# Designing a minibinder for riboflavin kinase

The target is riboflavin kinase from Candidatus Roizmanbacteria.

Target sequence: MTTFTSHQIKGRGRARKLGYPTINLEIPENLDLKEGVYGVQFMVDEKKYLGAMHYGPSPTFNDEEKTLEVFLIDLKDKAIPETNGKTLRINILKYLREILSFKDIDKLTNQIIEDIREIISLKDD

Starting binder: MKKLTEEQRKQLRKVIEIIRRRFENNNGDALRRLERIYDRLEDLDGDDFWPTLRNLAANLVLEEQ

All structures and binding outcomes here are computed predictions, not measurements.

## Helix 1 and the facing target helix

Problem: What do Q11A in binder helix 1 and A30L in helix 2 do?

Solution: Predicted binding is improved, and this variant becomes the reference, the design that changes build on and are compared with. A11 still touches target I105, while position 30 has no lasting contact before or after. Binder T52 gains a hydrogen bond to target Y20 as binder N55 loses one. Neither change can be credited alone.

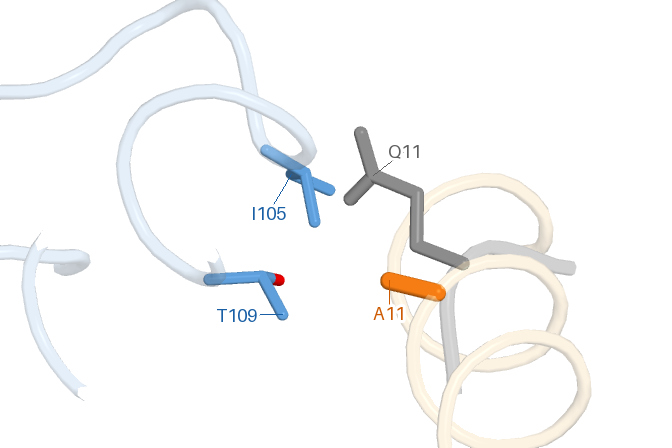
Q11A near target I105 and T109, with the old binder overlaid on the new pose (old side chain gray, new orange, target blue). Only one of the repeated predictions is pictured each time, with dashes for its possible hydrogen bonds; some don't hold up in repeat predictions, and the text doesn't count them.

Problem: How does V15M in helix 1 fare?

Solution: It scores above the reference and is kept. Methionine retains valine's contact with target T109 and adds I113, suggesting that its length reaches more nonpolar surface.

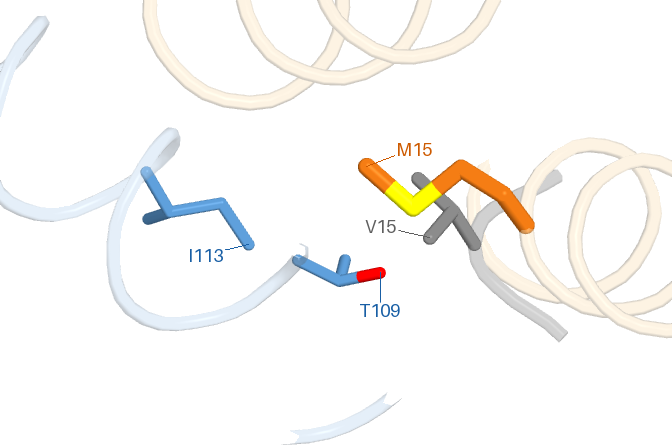
V15M beside target T109 and I113.

## Helix 3 and its surroundings

Problem: What follows from D47M, early in helix 3?

Solution: Predicted binding is essentially unchanged, so D47 stays. Both side chains lie against target R12 and F61, and methionine's added contact with target G13 brings no evident benefit.

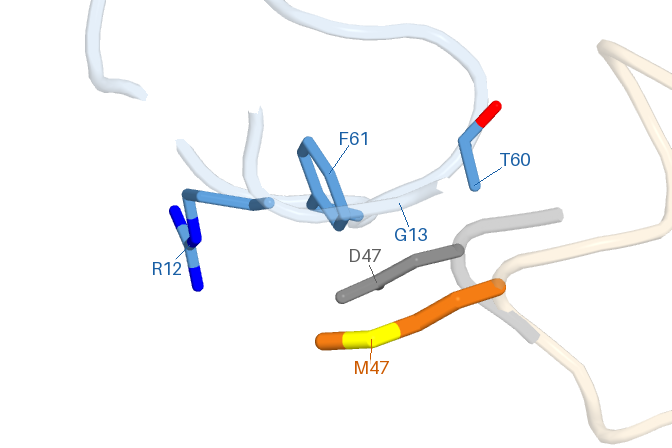
D47M with target R12, G13, T60 and F61.

Problem: What happens with F49N and L62E in helix 3?

Solution: Computed binding goes down sharply, and both are dropped. In the reference, F49 lies against target T60 and I105, and L62 against target I73 and I120. The variant cannot be placed reliably, perhaps because polar groups suit these largely nonpolar patches poorly.

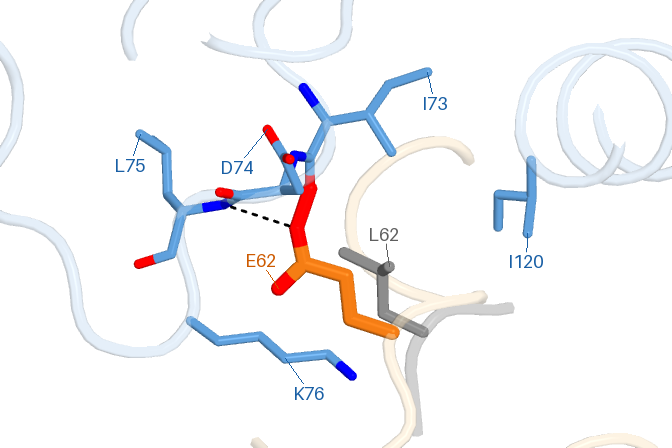
L62E near target I73, D74, K76 and I120.

Problem: How do the helix 3 neighbors D48V and F49R compare with the reference?

Solution: They come out far behind in the prediction and are discarded. The variant has no dependable placement. D48 hydrogen-bonds to the backbone of target R14 and A15, which a valine side chain cannot do. Arginine puts a charge where F49 meets target I105. Either could be responsible.

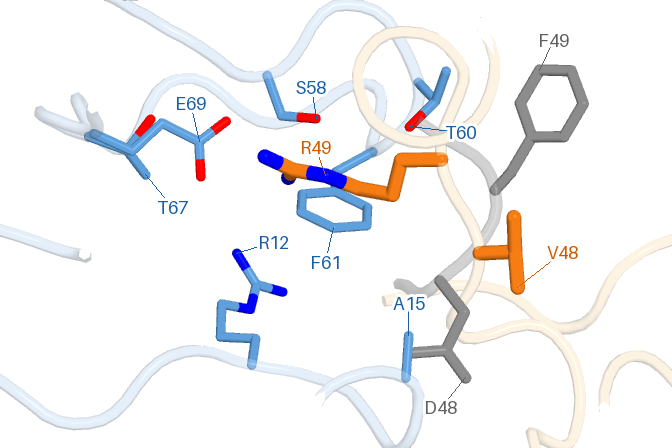
F49R and D48V overlaid on the earlier pose, near target R12, A15, T60 and F61.

Problem: What about R36K in helix 2 with F49Y in helix 3?

Solution: Predicted binding is reduced, so neither is kept. Position 36 grazes target L18 either way, while tyrosine keeps target T60 but trades I105 for L108. Its hydroxyl may fit poorly there, although the change is not tested alone.

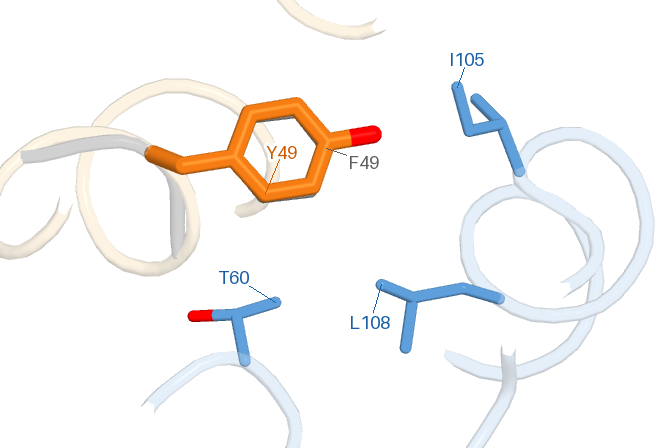
F49Y among target T60, I105 and L108.

Problem: What is the effect of T52W and V61D in helix 3?

Solution: The pair is predicted to weaken binding greatly and is rejected. No trustworthy pose emerges. Tryptophan removes the hydroxyl that bonds to target Y20, and aspartate puts a charge where V61 nestles among target I113, I116, R117 and I120. Both the added bulk and a charge among isoleucines could be costly.

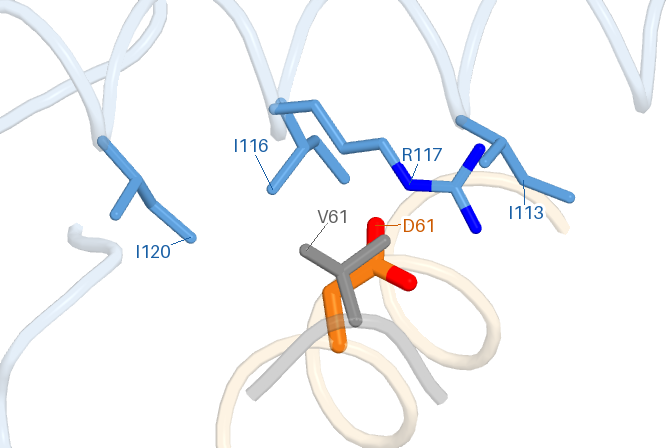
V61D overlaid on the earlier pose, with target I113, I116, R117 and I120.

Problem: What do W50L, P51N and N55T do together in helix 3?

Solution: They are predicted to strengthen binding, and all are kept. L50 only brushes target I112, giving up tryptophan's broad packing and its hydrogen bond to target E69. T55 keeps target Y20 but loses F71. However, N51 adds a hydrogen bond to target T22, and binder D48 gains a salt bridge to target R14. These gains may outweigh the losses, but no single change is isolated.

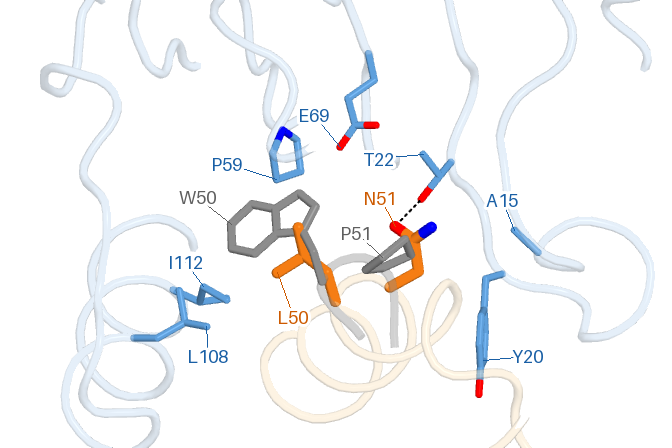
W50L and P51N with target Y20, T22, P59, E69 and I112.

## Helix 2, its loops and the adjoining helix

Problem: What results from R40D in helix 2, D45E in the following loop and F49A in helix 3?

Solution: The variant scores far below the reference and is set aside. The binder shifts, and these positions lose their respective contacts with target L18, R14 and I105. Removing the F49 ring is one plausible cause, as is reversing the charge at 40.

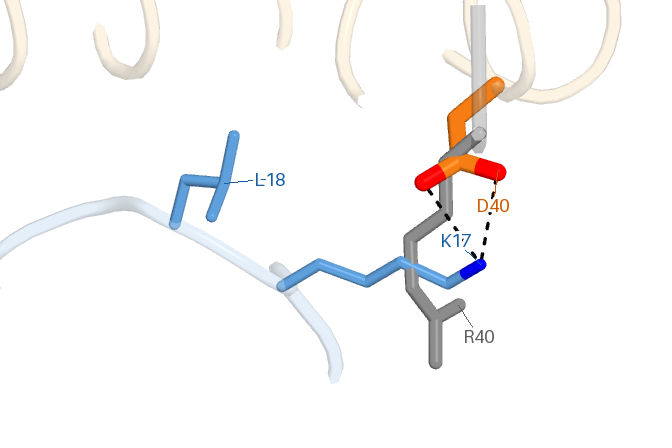
R40D near target K17 and L18.

Problem: How does L44A in that loop fare with N51Q and T55V in helix 3?

Solution: The prediction is about level, and the reference stands. Q51 preserves the hydrogen bond to target T22, and V55 exchanges target Y20 for P21 and F71. A44 loses target L18, while binder D43 and D48 lose bonds to target R14. Gains and losses may cancel.

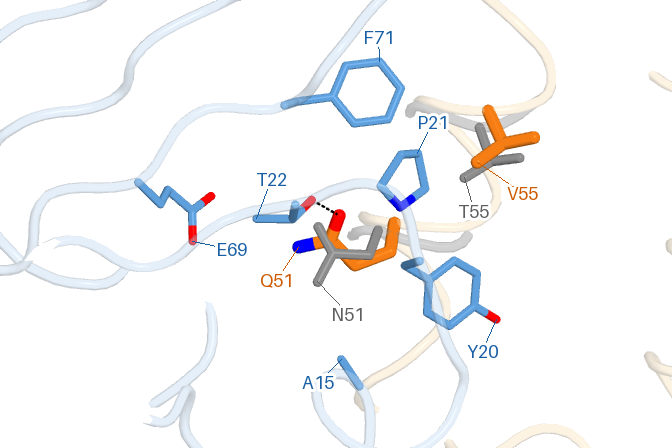
N51Q and T55V with target Y20, P21, T22 and F71.

Problem: What does L34A in helix 2 do?

Solution: Computed binding goes down, so L34 stays. Neither side chain touches the target consistently, yet binder A57 and L60 lose target I113. Leucine may support the binder's own fold and so help position helix 3.

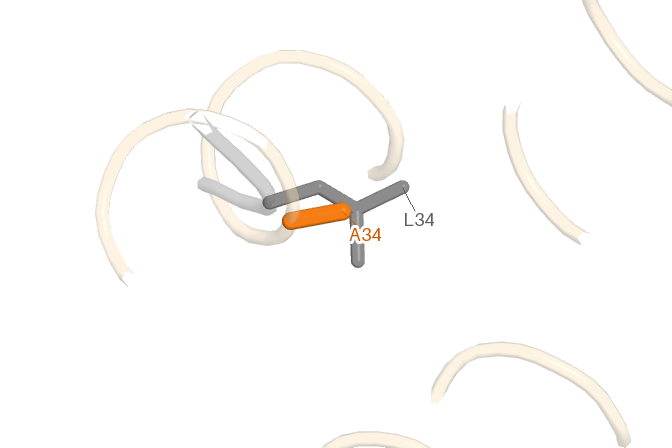
L34A, with no target residue close enough to draw.

Problem: What follows from N27D, in the loop before helix 2?

Solution: Predicted binding holds about steady, and the change is not adopted. Neither residue has a lasting target contact, which probably explains why the new charge matters little.

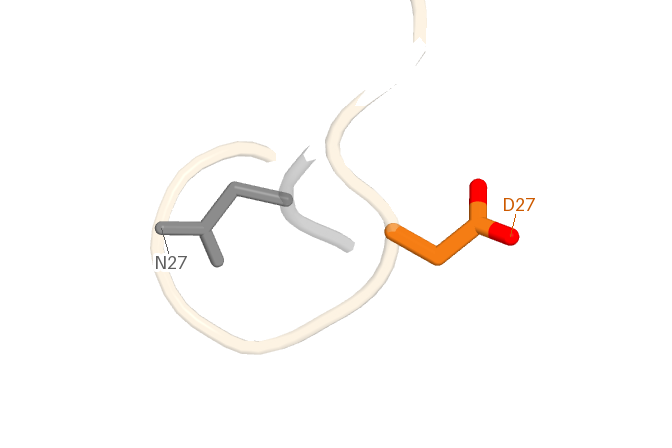
N27D with the old binder overlaid on the new pose and no target residue nearby.

## Charged positions around the interface

Problem: How does R54K in helix 3 compare?

Solution: It scores about even with the reference, which keeps R54. Lysine loses the salt bridge to target E69 and the hydrogen bond to target H54, but still rests on target F71 and I112. Packing by the long side chain may matter more here than those polar bonds.

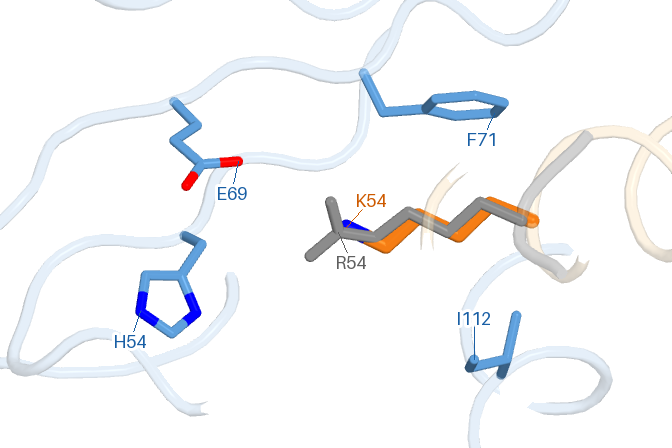
R54K with target H54, E69, F71 and I112.

Problem: What happens with K14W in helix 1 and L62R in helix 3?

Solution: The variant comes out behind in the prediction and is dropped. Tryptophan gives up the salt bridge to target D106. Arginine leaves target D74 and I120 for the like-charged target K76. Either the lost charge pair or the lost nonpolar contact could explain this.

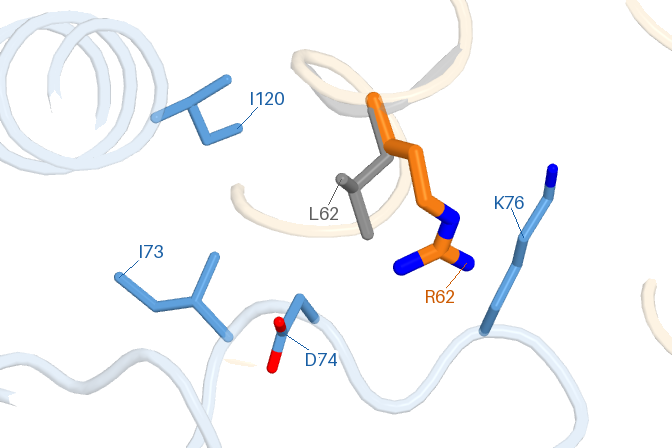
L62R near target I73, D74, K76 and I120.

Problem: What is the effect of E64Q at the end of helix 3?

Solution: Predicted binding is reduced, and E64 remains. Its salt bridge to target R117 becomes a hydrogen bond, and binder A57 and L60 lose target I113. Since the two side chains are similar in size, the negative charge appears to matter.

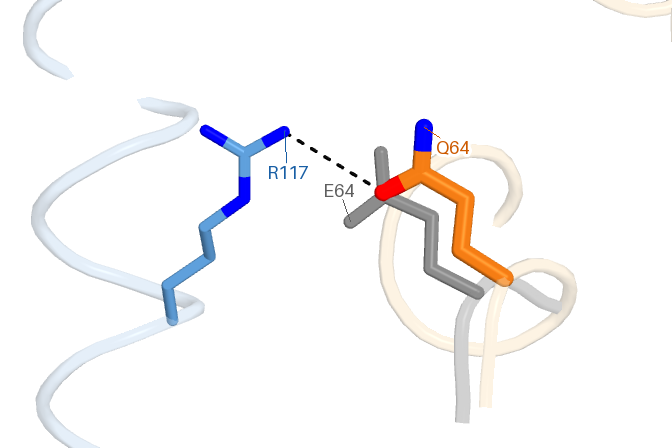
E64Q beside target R117.

Problem: What does the loop change D45E do on its own?

Solution: Computed binding goes up, and the change is kept. Aspartate only grazes target R14, whereas glutamate lies against it and forms a salt bridge, probably thanks to its extra carbon. Binder D43 and D48 lose hydrogen bonds to that residue, but the trade seems favorable. The earlier setback involving D45E therefore likely depends on R40D, F49A or both.

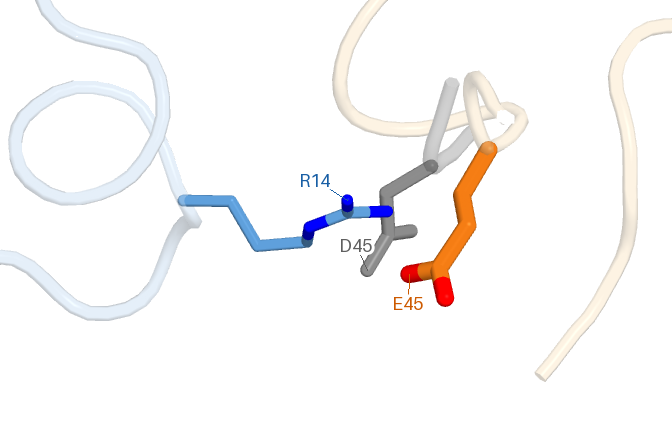
D45E beside target R14.

Problem: How do K14M, R33Y and A58S, one in each helix, fare together?

Solution: They are predicted to weaken binding, and none is kept. M14 loses a slight contact with target D106, and Y33 just brushes target Y20. S58 retains target F71 and adds a hydrogen bond to the backbone of target I73. The contacts do not clearly explain the decline.

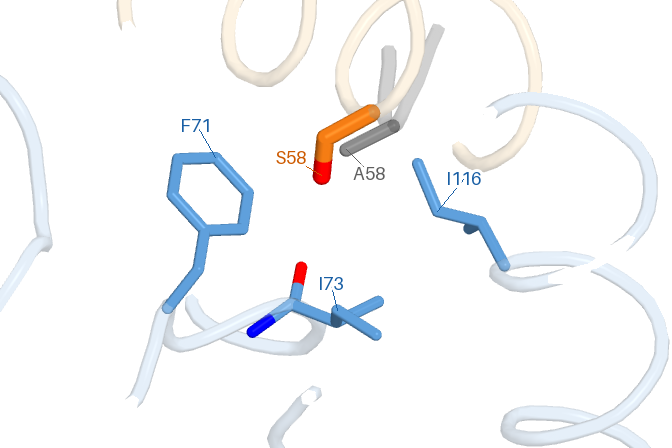
A58S with target F71, I73 and I116.

## The whole interface

The best design carries Q11A, V15M, A30L, D45E, W50L, P51N and N55T. It scores far above the starting binder, and its interface is predicted with confidence.

Final binder: MKKLTEEQRKALRKMIEIIRRRFENNNGDLLRRLERIYDRLEDLEGDDFLNTLRTLAANLVLEEQ

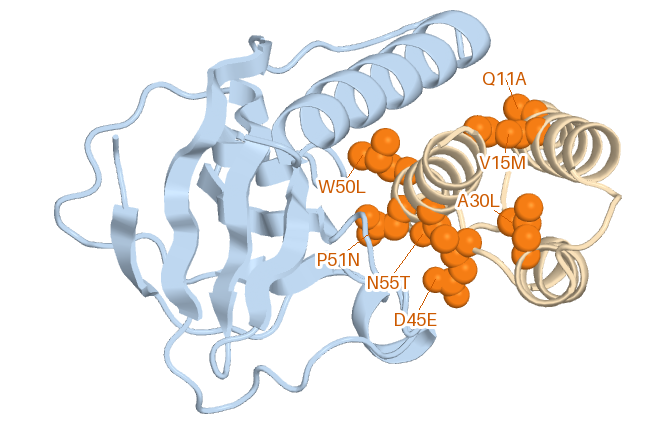
The final complex, with the target pale blue, the binder pale orange and side chains that differ from the start as orange spheres.

The predictions favor a nonpolar binder face along the target helix running from I105 to I120. It includes phenylalanine at 49, a long side chain such as methionine at 15, and aliphatic residues at 53, 60, 61 and 62. Leucine can replace tryptophan at 50, at least alongside N51 and T55.

Around that face, they favor glutamates at binder positions 45 and 64, paired with target R14 and R117. The best design also keeps D48 against target R14, an amide at 51 for target T22, a hydroxyl at 52 for target Y20, and a long side chain at 54 over target F71 and I112.

The predictions argue against trimming binder L34 or neutralizing E64. Replacing F49 and placing charges at 61 or 62 also look best avoided, although that evidence comes only from variants with several changes.